# Design review: a nanobody against a bacterial DUF4411 family protein

The binder, a 118-residue nanobody, covers a mostly helical surface of a bacterial DUF4411 family protein. Aliphatic and aromatic side chains lie among polar and acidic ones there, and loop residues complete the site.

Target sequence: MKKYLLDSNILIQAHRMHYPFDVFPSFWSKLINLSENNFILSIDKVKKEICEISNPDNLSNWCMNDIHDTFFVDTSSCVDAYSQIAIWANANTQYTQNAKDEFLQTDLADPWLIAYALKNNCKIVTYENSDPYAKRKIKIPEPCNHFGVEFTTPIQMMRELGDTF

Starting binder: EVQLVESGGRLVRTGGSLRLSCAASGSISGFLLMGWFRQAPGKEREVVALIIIRNGNTFHADFVKGRFTISRDNAKNTVYLQMNSLKPEDTAVYYCAALSTGRGGWYWGQGTQVTVSS

In silico complex, binder last:
């Protein structure tokens, strides 16, 4: 069974909009349970995006203190997959050069997320939708479609797991 | 901090050949990719060729396949672009670029002008 790999926007939008900690503590407890049972994970670059903020919030605290350290995996072993993604992006004639440059900033999580999923056969969980005509931003679905990396939404993940919170 | 210095750009006639060099100020072993981009007046910068530093595998853009070859010299920390069968459409500033894992983003050289006359 494939593990689910969460992008940073899943966690950020859950915190800010969909499942705030004061109203939906069960969502955050469910994520901890899924992580402990090895169904979900994320990457080191996502942890950096969430935790390197000037004012700690409930999300940064949860990531530092409540979820197990093993939830955020190291991406340094994914450099060959990352290089394939970088080549694809640079060779792609649909996107502006600025879109490619933004996508490939090495401290940004998206291409590392896709690289990890490609190497380790994970399903990416994202709110992003495919936009095959986009020119100004490379979103997660287009490289996933090219490389055969599956992606889904948080709700569809829960349905596939047969789970609730 | 690694600096990239291009050389070899000049005026050549159609059908001619030219070799560009990109010397790194330090070891290239820390980069994922190195290679060449170009920018013609009024156009966006575009990829020409890339090399994966760890294994030597290469990529060449379709518009240069069969004419341009990227290579490297590990001992000199240098990446080359051999350009054959040059066309007026190849006229551009050619930039060396390198992608690092550790510090985010691409490193760029200052560029070298290649001009192909009729």
């Amino acid at each position: 069974m494939k593990k689910y790999l969460l992008d940073s926007n899943i966690l950020i939008q859950a915190h800010r909009m969909h499942y705030p900690f004061d109203v939906f503590p069960s969502f955050w407890s469910k994520l901890i349970n899924l992580s402990e049972n090895n169904f979900i994970l994320s990457i080191d670059k996502v942890k950096k995006e969430i935790c390197e903020i000037s004012n700690p919030d409930n999300l940064s605290n949860w990531c530092m203190n409540d979820i197990h350290d093993t939830f955020f995996v190291d991406t340094s072993s994914c450099v060959d997959a990352y290089s394939q993604i970088a080549i694809w992006a640079n060779a792609n004639t649909q996107y502006t050069q600025n879109a490619k440059d933004e996508f490939l900033q090495t401290d940004l999580a998206d291409p590392w997320l896709i690289a990890y999923a490609l190497k380790n056969n994970c399903k990416i969980v994202t709110y992003e939708n495919s936009d095959p005509y986009a020119k100004r931003k490379i979103k997660i679905p287009e490289p996933c479609n090219h490389f055969g990396v599956e992606f889904t939404t948080p709700i569809q993940m829960m349905r596939e797991l047969g789970d609730t919170f | 901090e690694v600096q990239l210095v291009e050389s070899g750009g000049r005026l050549v006639r159609t059908g001619g050949s030219l070799r560009l060099s990109c010397a790194a100020s330090g070891s290239i072993s820390g980069f994922l990719l190195m290679g060449w981009f170009r920018q013609a007046p009024g156009k966006e910068r575009e990829v020409v060729a890339l090399i994966i530093i760890r294994n030597g595998n290469t990529f060449h853009a379709d518009f240069v396949k069969g004419r341009f070859t990227i290579s490297r010299d590990n001992a000199k920390n240098t990446v080359y672009l051999q350009m054959n069968s040059l066309k007026p459409e190849d006229t551009a500033v050619y930039y060396c670029a390198a992608l690092s894992t550790g510090r985010g983003g691409w490193y760029w050289g200052q560029g070298t002008q290649v001009t192909v006359s009729s």

Every structure and outcome here is computed, and none has been measured. Numbering is sequential along each chain and follows no antibody scheme. Each step edits the template, meaning the best design so far.

## Step 1: F to Y at position 59, G to R at position 105

When these edits enter the starting design, predicted binding is greatly weakened. In the template, binder F59 in CDR2 rests against target I87 and A91, while G105 in CDR3 makes a backbone hydrogen bond to target T106. The variant cannot be placed reliably, and either edit could be responsible. Neither is kept.

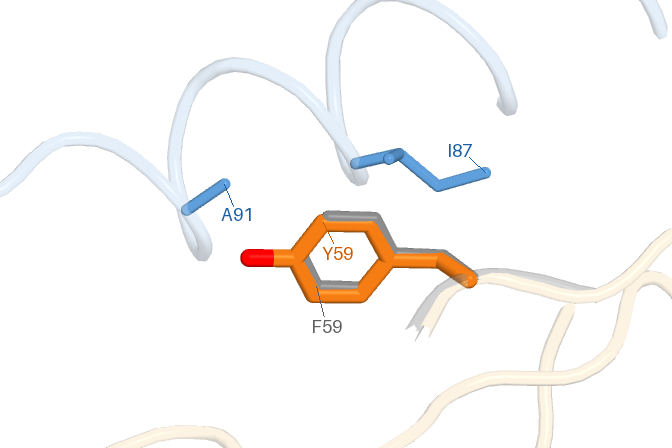
F to Y at position 59, overlaid on the earlier pose, with the old side chain gray, the new one orange and target I87 and A91 blue. Each close-up shows one of several predicted models, with close polar atoms joined by dashes; the discussion ignores those that don't recur across predictions.

## Step 2: L to Y at position 50, F to A at position 59

Modeling suggests that the binder loses affinity with this pair. Binder L50 only grazes target I87 and N90, and F59 covers target I87 and A91. Tyrosine may crowd this patch, or alanine may leave it bare, but there is no dependable pose to check. The template stands.

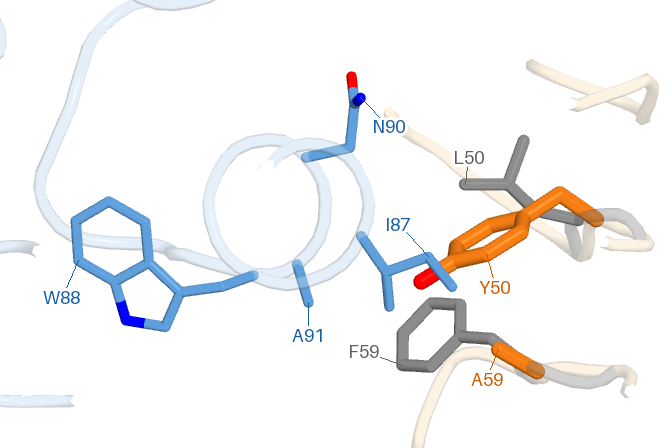
L to Y at position 50 and F to A at position 59, overlaid on the earlier pose beside target I87, W88, N90 and A91.

## Step 3: R to S at position 54

With serine at this CDR2 position, predicted binding improves greatly. The arginine's salt bridge to target D80 becomes a hydrogen bond, the pose shifts, and binder L33 gains packing against target S83. The smaller side chain may let the binder settle more favorably. This variant becomes the template.

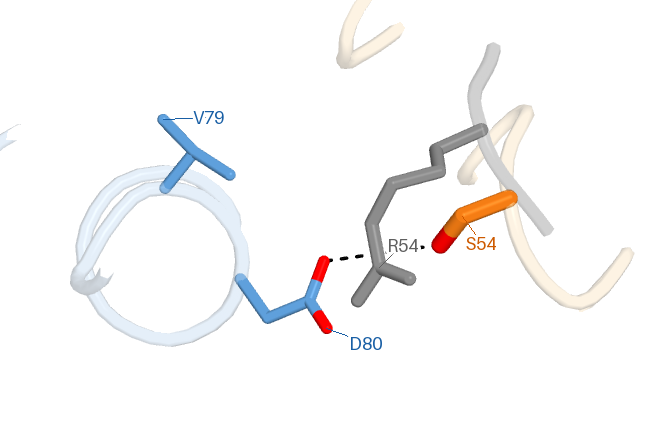
R to S at position 54, with target V79 and D80.

## Step 4: S to K at position 54, G to S at position 102

This pair is flagged for a predicted affinity gain. Binder K54 restores a salt bridge to target D80, while position 102 has no persistent contact before or after. Lysine is the likelier contributor, though it is not tested alone. Arginine also forms the bridge yet ranks below serine, so shape probably matters alongside charge. Both edits carry forward.

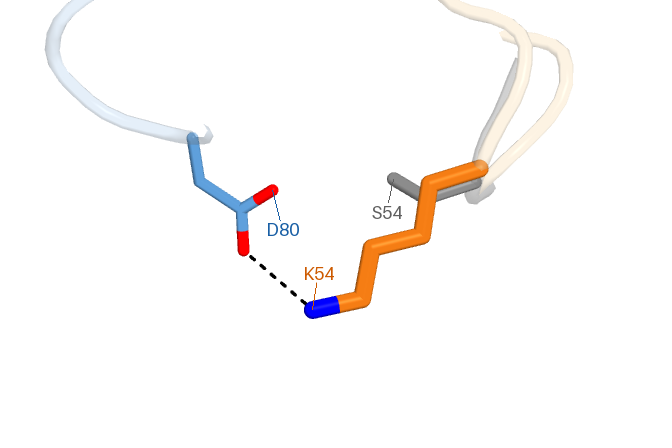
S to K at position 54, with target D80.

## Step 5: F to W at position 59

This edit is expected to leave the binder holding the target far less tightly. The phenyl ring lies against target I87 and A91, whereas the tryptophan variant finds no convincing pose. The larger ring may not fit against the helix, and F59 stays.

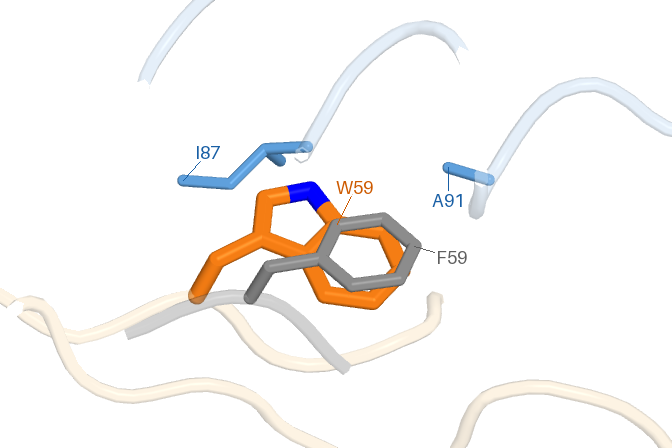
F to W at position 59, with target I87 and A91.

## Step 6: L to I at position 32, N to D at position 55

These edits appear to improve modeled binding. Binder residue 32, in CDR1, moves its packing from target V79 to Y82, and binder T101 also gains contact with that ring. Position 55 has no stable contact in either form. Better burial of the tyrosine is a plausible reason, although the edits are not separated. Both join the template.

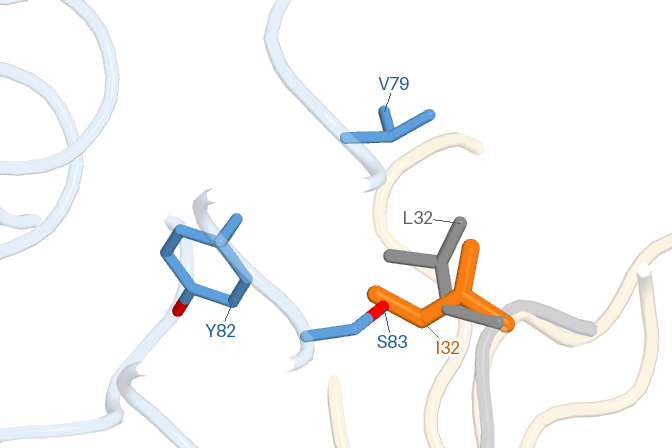
L to I at position 32, with target V79, Y82 and S83.

## Step 7: L to Y at positions 50 and 99

When both tyrosines are introduced, computed binding is much weaker. In the template, binder L50 sits against target I87 and binder L99 against target Y82. The variant has no trustworthy pose, perhaps because one or both sites lack room for a rigid, polar-tipped ring. The leucines stay.

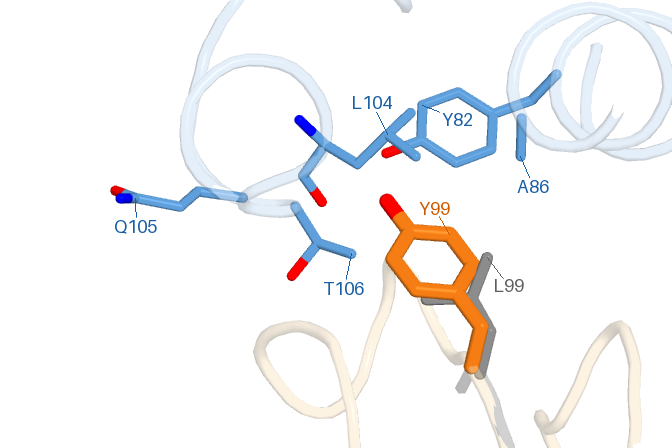
L to Y at position 99, overlaid on the earlier pose beside target Y82, A86, L104, Q105 and T106.

## Step 8: L to T at position 33, L to I at position 99

Modeling suggests a large loss of affinity from these edits. Binder L33 and L99 meet target I87 and Y82 respectively, and their replacements yield no reliable complex. Both new side chains branch close to the backbone, and threonine is also shorter and more polar, so either could spoil the fit. Neither is adopted.

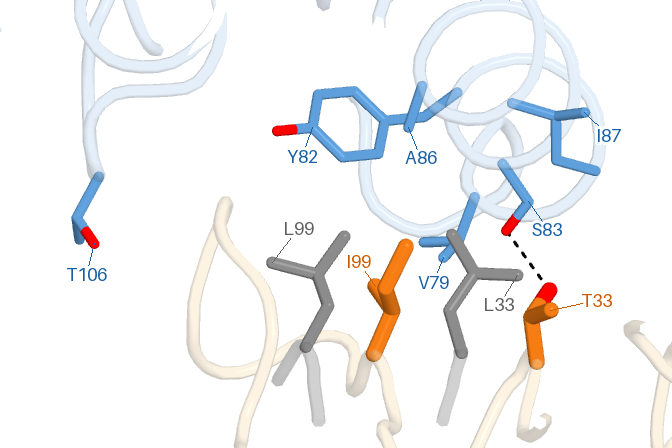
L to T at position 33 and L to I at position 99, with target residues including Y82 and I87.

## Step 9: I to N at position 52, D to N at position 55

With these two asparagines, predicted binding suffers. Binder residue 52 trades packing against target I87 for a hydrogen bond to target S83, and the previously free residue 55 now brushes target D80. The polar contact probably fails to repay the lost hydrophobic one. The template is unchanged.

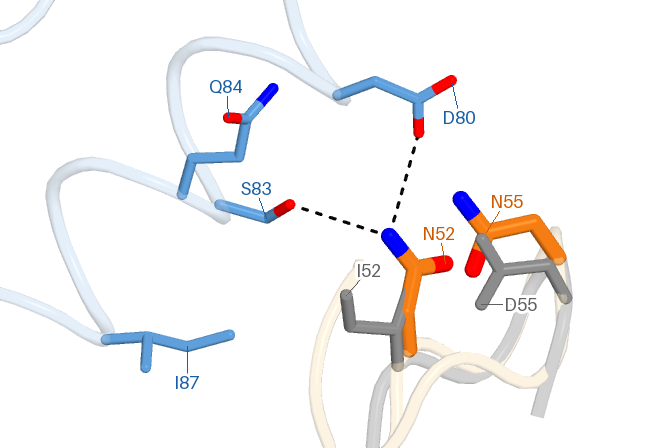
I to N at position 52 and D to N at position 55, with target D80, S83, Q84 and I87.

## Step 10: G to Y at position 105

This edit is flagged for a large predicted affinity loss. The glycine's backbone hydrogen-bonds to target T106, while the tyrosine variant cannot be positioned with confidence. CDR3 may need glycine's small size or flexibility to approach the target loop, and G105 is retained.

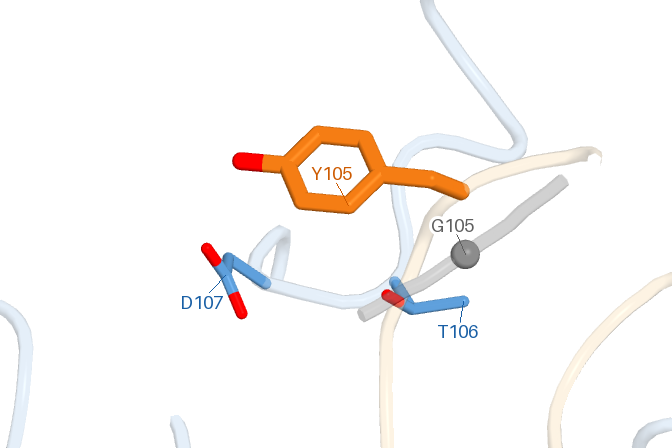
G to Y at position 105, overlaid on the earlier pose beside target T106 and D107.

## Step 11: F to W at position 59

On the current template, tryptophan is expected to leave the binder far less tightly bound. As in step 5, packing against target I87 and A91 gives way to an uncertain pose. The intervening edits at positions 32 and 55 do not rescue it, so phenylalanine remains.

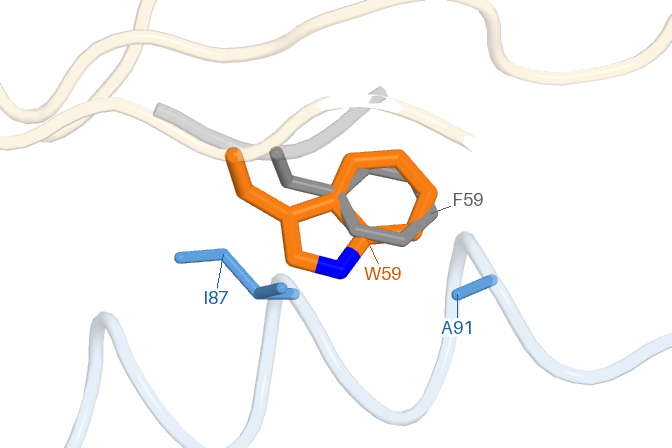
F to W at position 59, beside target I87 and A91.

## Step 12: T to L at position 101, G to N at position 105

This pair appears to impair modeled binding. Binder residue 101 keeps its contact with target W112 but exchanges target Y82 for V79, and binder N105 only skims target T106. Elsewhere, binder I52 gains packing against target S83, and binder G104 gains a backbone hydrogen bond to target T106. These additions seem not to offset the losses, and both edits are dropped.

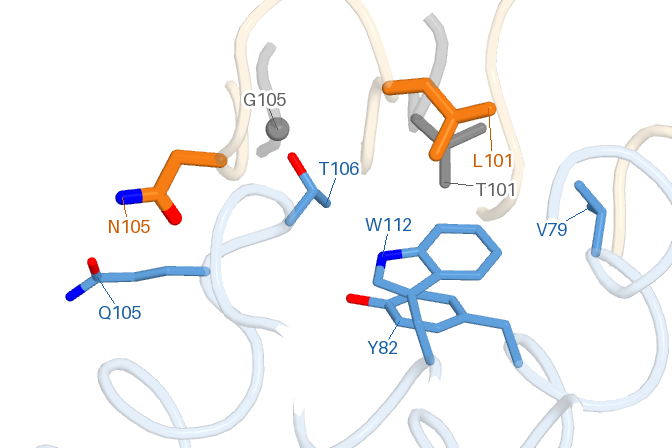
T to L at position 101 and G to N at position 105, with target V79, Y82, Q105, T106 and W112.

## Step 13: I to V at position 32, I to T at position 52

When these smaller residues enter the template, predicted binding weakens. Binder residue 32 moves from target Y82 to V79, and residue 52 goes from packing against target I87 to faint contact with it and S83. Binder G104 gains a backbone hydrogen bond to target T106, but binder D55 comes close to target D80. Poorer packing and repulsion between the two acids may both contribute. The template stands.

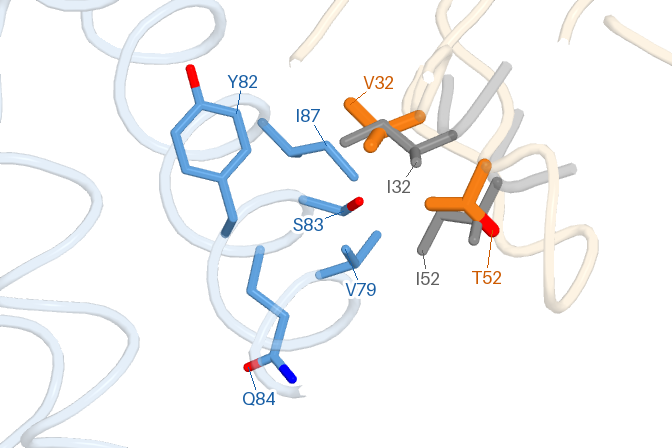
I to V at position 32 and I to T at position 52, with target V79, Y82, S83, Q84 and I87.

## Step 14: I to L at position 32, I to N at position 52

Modeling suggests that this combination lowers affinity. Binder residue 32 leaves target Y82 for V79 and S83, while residue 52 loses target I87 and scarcely reaches S83. This fits a preference for covering Y82 and I87, without showing which matters more. Both isoleucines stay.

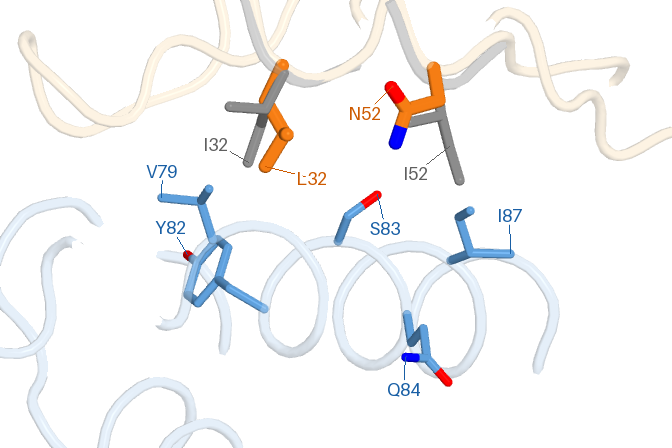
I to L at position 32 and I to N at position 52, with target V79, Y82, S83, Q84 and I87.

## Step 15: K to S at position 54, W to L at position 106

With this pair, predicted binding suffers badly. The binder adopts a different pose, in which residue 54 loses its salt bridge to target D80 and merely grazes target T106. The light contacts of binder residue 106 move from target N90 and L104 to I87 and N90. Since S54 is tolerated in step 3, suspicion falls on losing the tryptophan, though its sparse contacts do not explain so large an effect. Neither edit is kept.

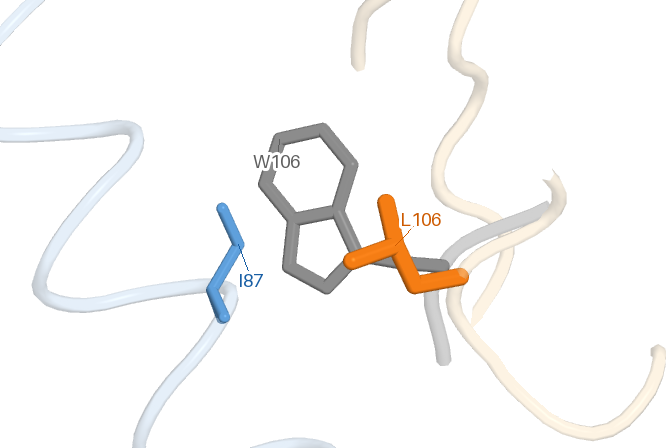
W to L at position 106 near target I87, with the old binder overlaid on the new pose.

## The resulting design

The best design is the template from step 6, which ranks far above the start in predicted binding and has a confidently modeled interface. It differs from the start by L to I at position 32, R to K at position 54, N to D at position 55 and G to S at position 102.

Final binder: EVQLVESGGRLVRTGGSLRLSCAASGSISGFILMGWFRQAPGKEREVVALIIIKDGNTFHADFVKGRFTISRDNAKNTVYLQMNSLKPEDTAVYYCAALSTSRGGWYWGQGTQVTVSS

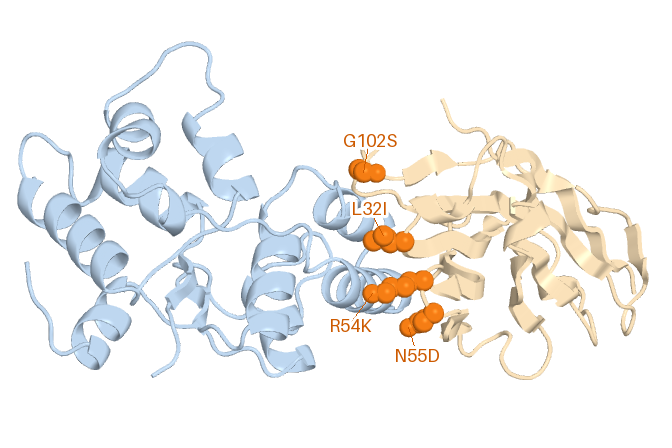
The whole final complex, with the target pale blue, the binder pale orange and side chains that differ from the start as orange spheres.

## What this target wants from a binder

The predictions favor closely fitted hydrophobic cover over target Y82 and I87. Binder I32, L99 and T101 surround Y82, with T101 also reaching target W112. Binder L33, L50, I52 and F59 gather around I87, with F59 extending to target A91.

Around this core, the favored design pairs binder K54 with target D80 and keeps glycine at position 105 for a backbone hydrogen bond to target T106. Framework residues F37 and V47 meet target N90, E44 and R45 meet target Q97, and R45 forms a salt bridge with target D101, though no step tests these positions.

The predictions argue most directly against arginine at binder position 54, tryptophan at 59 and tyrosine at 105. Paired edits also caution against tyrosine at 50 or 99, polar residues at 33 or 52, isoleucine at 99, other replacements for F59 or G105, and removing binder W106. Overall, they favor medium-sized aliphatic side chains in the core, phenylalanine at 59 and glycine at 105.